# A nanobody against a Teratosphaeria destructans AA1-like domain

Our starting design is a nanobody, set against a mostly helical patch on an AA1-like domain-containing protein from Teratosphaeria destructans.

Here is the target: MYTSLLTLTLALATSTPITALSIQSRSTTVAQGTQSCKAKDSGNAITYTVFIGSPFDGDFCHTIQHTINSELGLSKQDIKSGTGTIEWRDCDSHASGQNYKLLFEYQHNHGAEINKALHGLFPSINGFNCPHH

And here is the nanobody: QVQLAETGGGLVQPGGARTLSCAASESIPNILVMGWYRQAPGKPRELVAEINKVGKANYGDSLKGRFTISRDNAANTVNLQMNNLAPEDTALYYCNALALIRRGLEDYWGQGTQVTVSS

The predicted pose of the binder on its target:
């Protein structure tokens, strides 16, 4: 997308239909107030990819991470030390700051706790559907 | 001012019961975990019990079954019911809150309330 912005700048007077496409046509973006959650089972762990239709705030990434760990029932000591916590790989701005993109791993059979944590943090979103593997 | 207010300590006979209570100031943000720790003279501080927002509790290894923790999220209070108390339970009991602040996690501690088990 960064190189696309440079191209768009050079063609400013030719401004055409690309801008709407880049926001709406990308399979990895979600509308405000919506979400997607996909899970990939690698055998040893489940990798979750979550898109959240809410304006990005990087400091809120800490809130998301620690709230998921608390919902998983981890102790205070484990949450603080990182022992047995989710493997937090990414929490980034997406869709020009209109989405969160989360990437993390955890052991099997905890999709319900993850969904509950995310719904509690984003109550305006009508539930999260991370698979229960 | 006091951020965690502990009550309920005091003298108790062996085999007795006591409830400790802790109220967190509204100035402490988003509390993930509340709990109780204790420290006897000459011993390190140890976990007694903790409870998260969804009601999941964890207990110190030797304490499960005699002690029960509960939490009222709306009032930001935590209670520790202690039953069948023995002299080895004599300690200074501290309330703890793990708060989620904008840039991470912060522990808050009470001043402690003494529980003394003696005949």

Numbering runs sequentially along each chain, with no antibody scheme. Every structure and binding verdict you'll hear comes from prediction, and none from an experiment.

The binder's CDR1 touches target H66, while CDR2 lies along target S70, E71, G73, S75 and K76. CDR3 reaches from target D57 and D59 across to K76 and K80. Each round changes the best design so far, which I'll call the template.

## CDR1, CDR2 and the target helices

Round one combines L32I in CDR1 with K53Y in CDR2, and the pair boosts predicted affinity. Binder K53 had no steady contact, but the tyrosine settles against target F60, T63, T67 and L121, a largely nonpolar surface suited to a ring. Binder I32 keeps target H66 and adds T63. Nearby, binder N52 trades a backbone hydrogen bond at target S70 for bonds to S70 and E71. We can't divide the credit, and both changes enter the template.

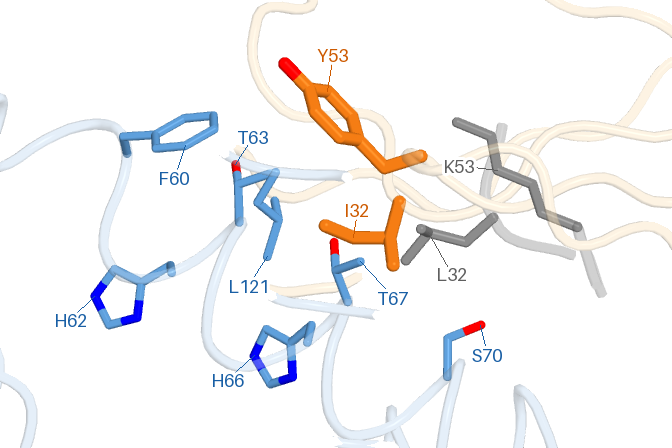
L32I and K53Y near target F60, T63, H66, T67 and L121, with old side chains gray, new ones orange and target residues blue. Each close-up shows one of several predicted models, with close polar atoms joined by dashes; the text follows the consensus of the predictions, so the two can differ.

Round two is K56Y in CDR2, and predicted binding worsens. Either side chain rests on target E71, but binder V54 loses its own contact there. Perhaps a positive lysine makes the better neighbor for a glutamate. The template keeps K56.

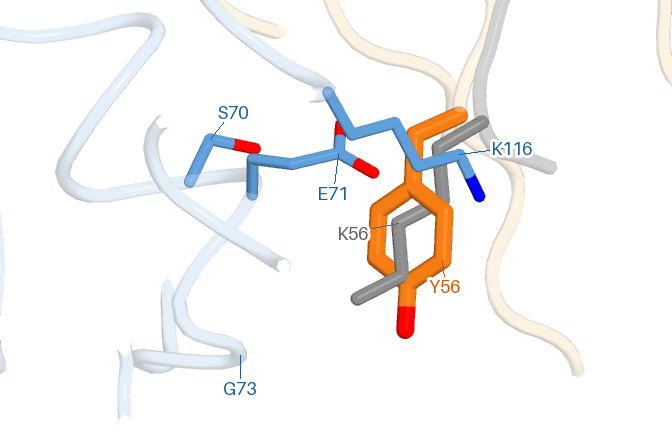
K56Y with target S70, E71, G73 and K116.

Round three tries N52T in CDR2, and modeling suggests the binder loses affinity. Threonine still touches target S70, but the hydrogen bonds to S70 and E71 disappear, and binder V54 slips off E71. The shorter side chain probably can't reach where the amide did, so N52 stays.

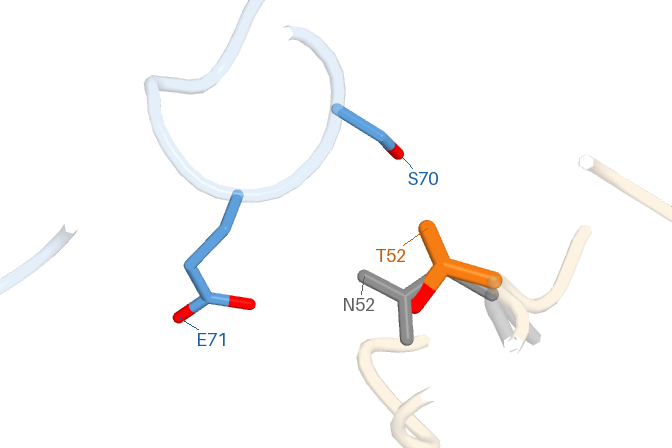
N52T beside target S70 and E71.

Round four brings E50L and V54I, both in CDR2. Honestly, this mutant looks like an improvement in predicted binding. Binder E50 only grazed target K76, whereas leucine lies against it, plausibly along the lysine's hydrocarbon stem. Binder I54 keeps valine's contacts with target T67, E71, G120 and L121, and its extra carbon brings A117 within reach. Either change could be responsible, and we carry both forward.

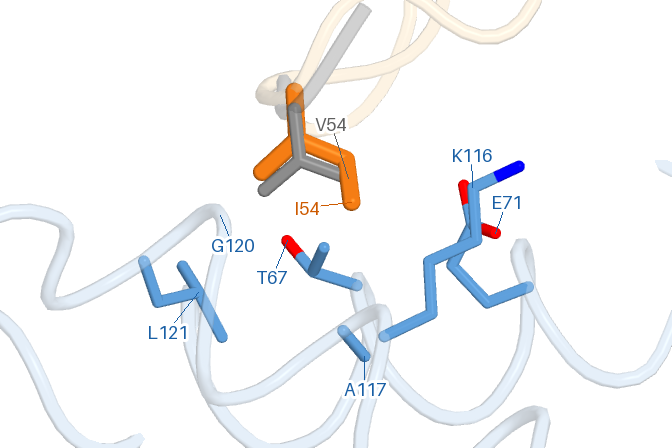
V54I among target T67, E71, K116, A117, G120 and L121.

Round five restores two starting residues through I32L and I54V, and predicted affinity falls sharply. Binder V54 gives up target A117, and binder V33 comes away from target K76. Yet L32 touches target T63 as well as H66, so the contacts hardly explain a drop this large. The template stands.

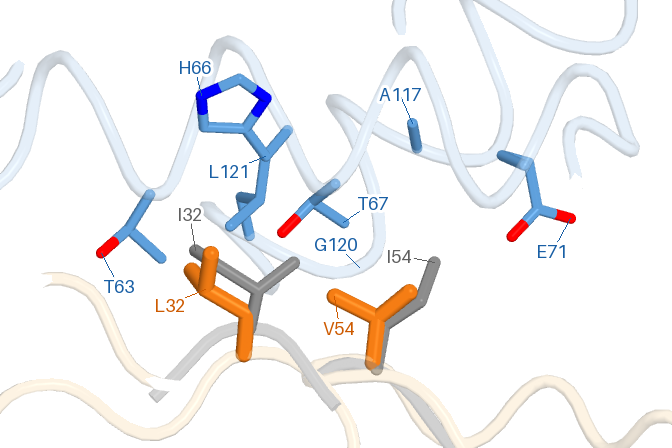
I32L and I54V with target T63, H66, T67, E71, A117, G120 and L121.

## Around target K76 and A117

Round six is N96K in CDR3, which I'd call a heavy loser for predicted binding. Binder N96 was hydrogen-bonded to target K76, and with lysine there the model finds no convincing placement for the nanobody. A longer, positive side chain facing another lysine is a likely problem. We keep N96.

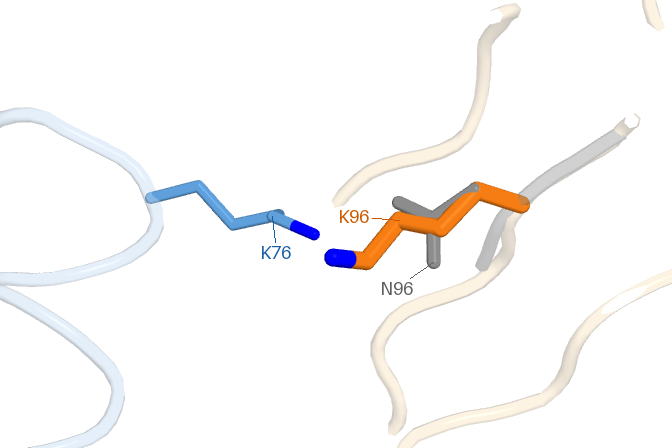
N96K near target K76, with the variant laid onto the earlier design's pose.

Round seven pairs L50I with I54V, which compromises predicted affinity. Binder I50 scarcely reaches target K76, binder V33 loses that lysine too, and binder V54 again misses target A117. Leucine and isoleucine are the same size, so branching may matter at position 50, though the valine muddies the comparison. Neither change is kept.

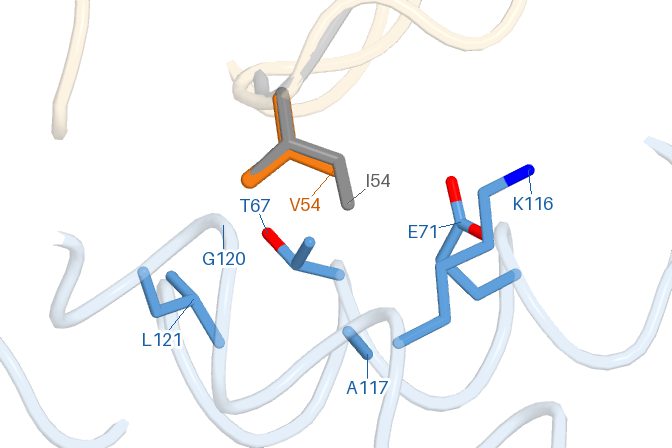
I54V against target T67, E71, K116, A117, G120 and L121.

Round eight takes I54V with N96G, and predicted binding worsens greatly. Glycine has no side chain to hydrogen-bond with target K76, and valine leaves target A117. Binder L50 also loses target K76 and binder Y53 loses target F60, although binder I32 picks up target T63. The interface seems to loosen in several places, and we stay with the template.

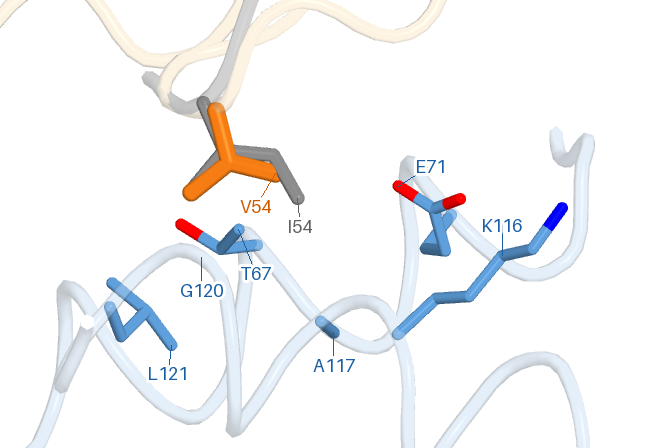
I54V beside target T67, E71, A117, G120 and L121.

## The patch at target F60, T63 and L121

Round nine makes I32G and Y53W, and modeling suggests the binder loses much of its affinity. No reliable pose emerges. Glycine removes the side chain that lay on target H66, while tryptophan may be too bulky for tyrosine's place on target F60, T63 and L121. Either could be the cause, and both are dropped.

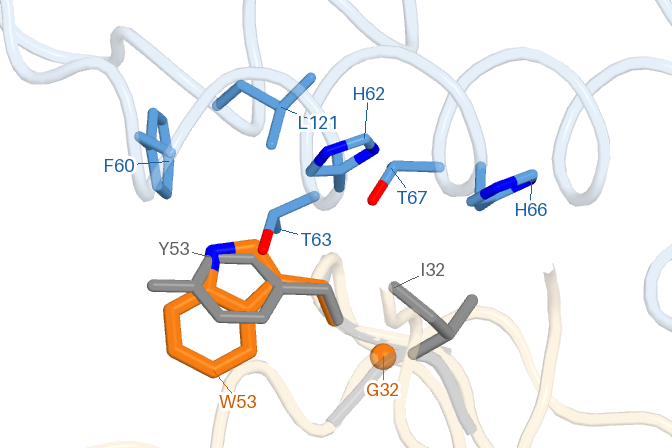
I32G and Y53W near target F60, T63, H66 and L121, with the variant laid onto the earlier design's pose.

Round ten is I32L with Y53S. Honestly, the prediction looks like a long step backward. Serine just brushes target T67, leaving the tyrosine's contacts with F60, T63 and L121 unmade. Binder L32 rests on target H66 and T67, while binder N52 loses its bond to target E71 and binder V33 leaves target K76. I suspect the missing ring, though it isn't tested alone. The template is unchanged.

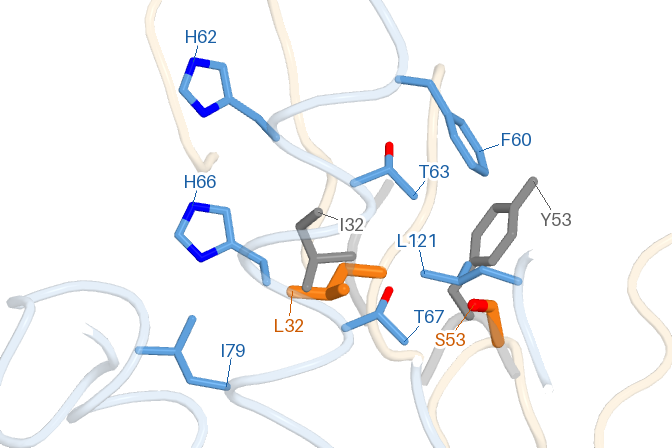
I32L and Y53S with target F60, T63, H66, T67 and L121.

In round eleven, with Y53R and I54T, predicted affinity falls steeply. The model cannot settle on a pose, so we have no new contacts to read. These binder positions both leaned on target L121, and a charge beside a hydroxyl presumably suits that greasy surface poorly. We keep Y53 and I54.

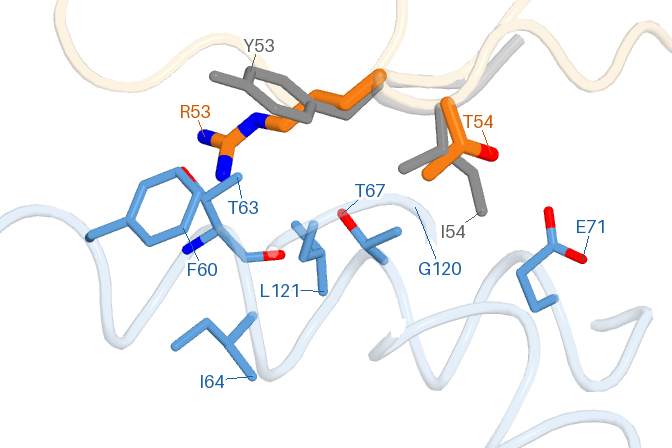
Y53R and I54T near target F60, T63, T67, E71 and L121, with the variant laid onto the earlier design's pose.

## The stretch from target S70 to K80

Round twelve is L98F in CDR3, which I'd call neutral for predicted binding. The ring keeps leucine's contacts with target K76 and K80 and adds I79, and binder residues 32, 53 and 54 gain contacts too. But binder D107 loses its salt bridge to target K80, so gains and losses may cancel. L98 remains in the template.

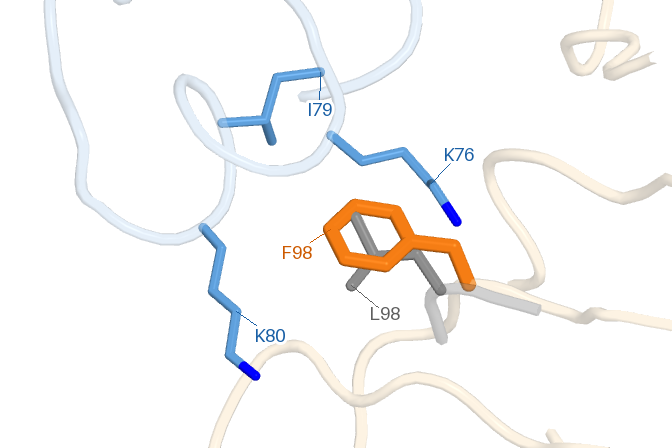
L98F beside target K76, I79 and K80.

Round thirteen combines I32L and N52Y, and the pair badly compromises predicted affinity. Binder L32 still touches target H66. Binder Y52 reaches target S70, I79 and the backbone of K76, but gives up asparagine's hydrogen bonds to S70 and E71. Binder V33 and I54 also lose target K76 and A117, respectively. As with threonine, losing those bonds may be costly. Neither change survives.

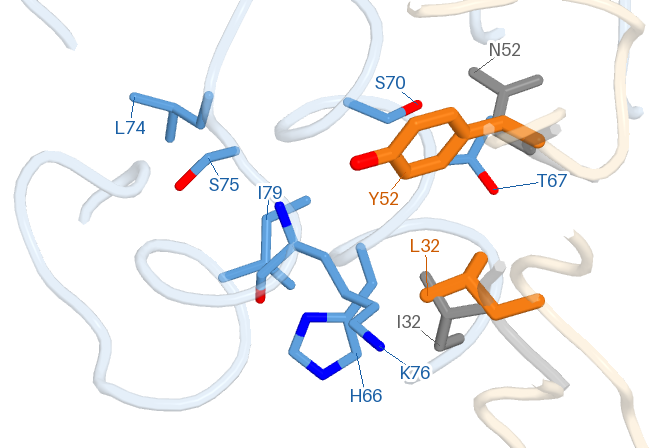
I32L and N52Y with target H66, S70, K76 and I79.

Round fourteen is V33I in CDR1, and predicted binding improves. Both side chains sit against target K76, and the only new contact is from binder I32 to target T63. My guess is that the extra carbon fills the space beside the lysine more snugly. This change acts alone, so it earns the credit and joins the template.

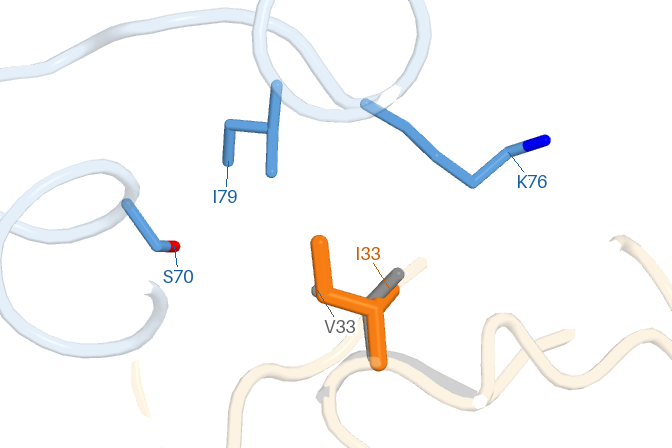
V33I near target S70, K76 and I79.

Round fifteen tries I32L and L50E, and modeling suggests the binder loses affinity. Binder L32 touches target T63 and H66 just as isoleucine did. Binder E50 hardly meets target K76 despite their opposite charges, and framework Y37 switches from leaning on that lysine to hydrogen-bonding with it. That hints that close packing matters more than charge at position 50. We keep the template.

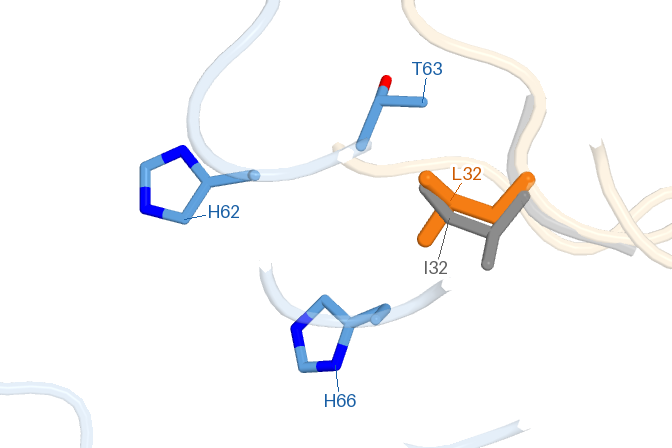
I32L with target H62, T63 and H66.

## Target E71, K76 and K80

Round sixteen joins I54T to D107R in CDR3. Honestly, this mutant looks like a major step backward in predicted binding, with no trustworthy pose. Binder D107 formed salt bridges with target K76 and K80, which arginine would be expected to repel. Threonine also makes the contact around target A117 and L121 more polar. The effects can't be separated, and neither change is kept.

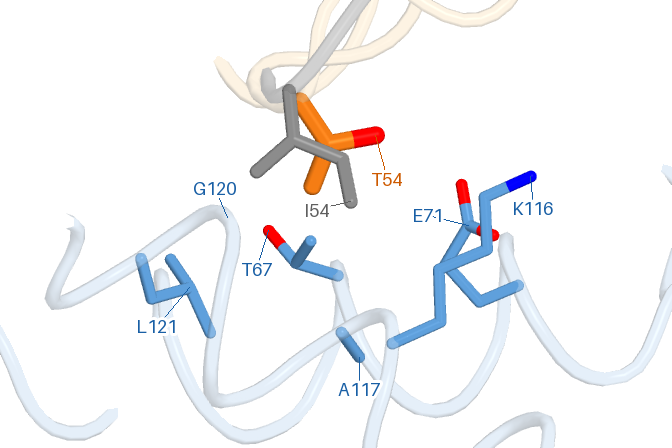
I54T near target T67, E71, A117, G120 and L121, with the variant laid onto the earlier design's pose.

In round seventeen, with I33T and K56Y, predicted affinity falls a long way, and the nanobody docks differently. Binder T33 leaves target K76 for P123 and the backbone of G120. Binder Y56 leaves target E71 for S54, P55, F60, Y100 and F122, hydrogen-bonding to Y100 and the backbone of P55. These contacts belong to another pose, so they say little about either change at the original site. The template stands.

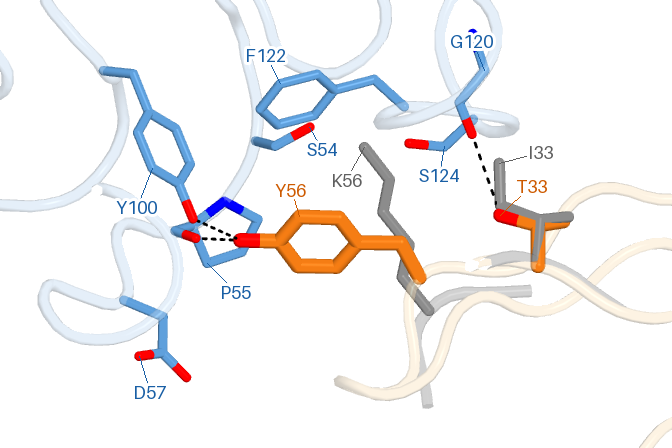
I33T and K56Y with target S54, P55, Y100, G120 and F122, the old binder laid onto the new pose.

## What this target wants

The best design is the template from round fourteen, carrying L32I, V33I, E50L, K53Y and V54I. It is predicted to bind far better than the start, with a confidently modeled interface.

Here is its sequence: QVQLAETGGGLVQPGGARTLSCAASESIPNIIIMGWYRQAPGKPRELVALINYIGKANYGDSLKGRFTISRDNAANTVNLQMNNLAPEDTALYYCNALALIRRGLEDYWGQGTQVTVSS

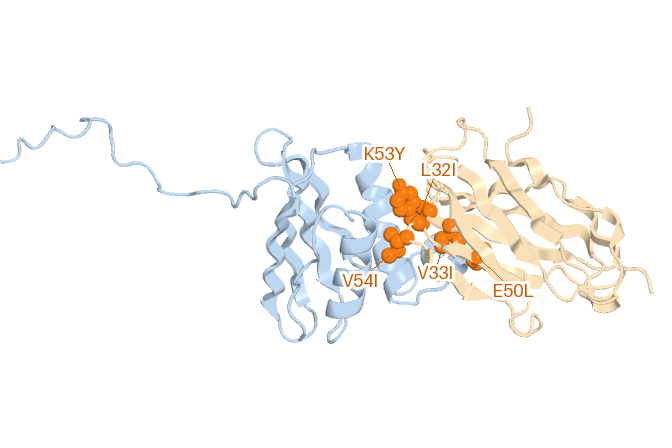
The final complex, with the target pale blue, the binder pale orange and side chains that differ from the start as orange spheres.

The predictions favor nonpolar cover over the target's helices: binder Y53 on target F60, T63 and L121, and binder I54 on target T67, E71, A117, G120 and L121. Isoleucine is also favored at binder position 32, by target T63 and H66. These preferences all come from paired changes, so hold them a little loosely.

Target K76 is the other hub. The models surround it with binder I33, Y37, L50 and L98, while binder D107 pairs with both K76 and K80. Phenylalanine at binder position 98 is tolerated without predicted gain. Among the polar residues, the predictions favor N52 for its hydrogen bonds to target S70 and E71, K56 beside target E71, and N96, which bonds to target K76 in earlier templates.

They argue against positive charge facing the target's lysines, against shrinking binder residues 53 and 54 or making them more polar, and against trading N52's hydrogen bonds for bulk. Above all, they favor side chains that fit the existing pose closely, since extra contacts alone don't guarantee better predicted binding.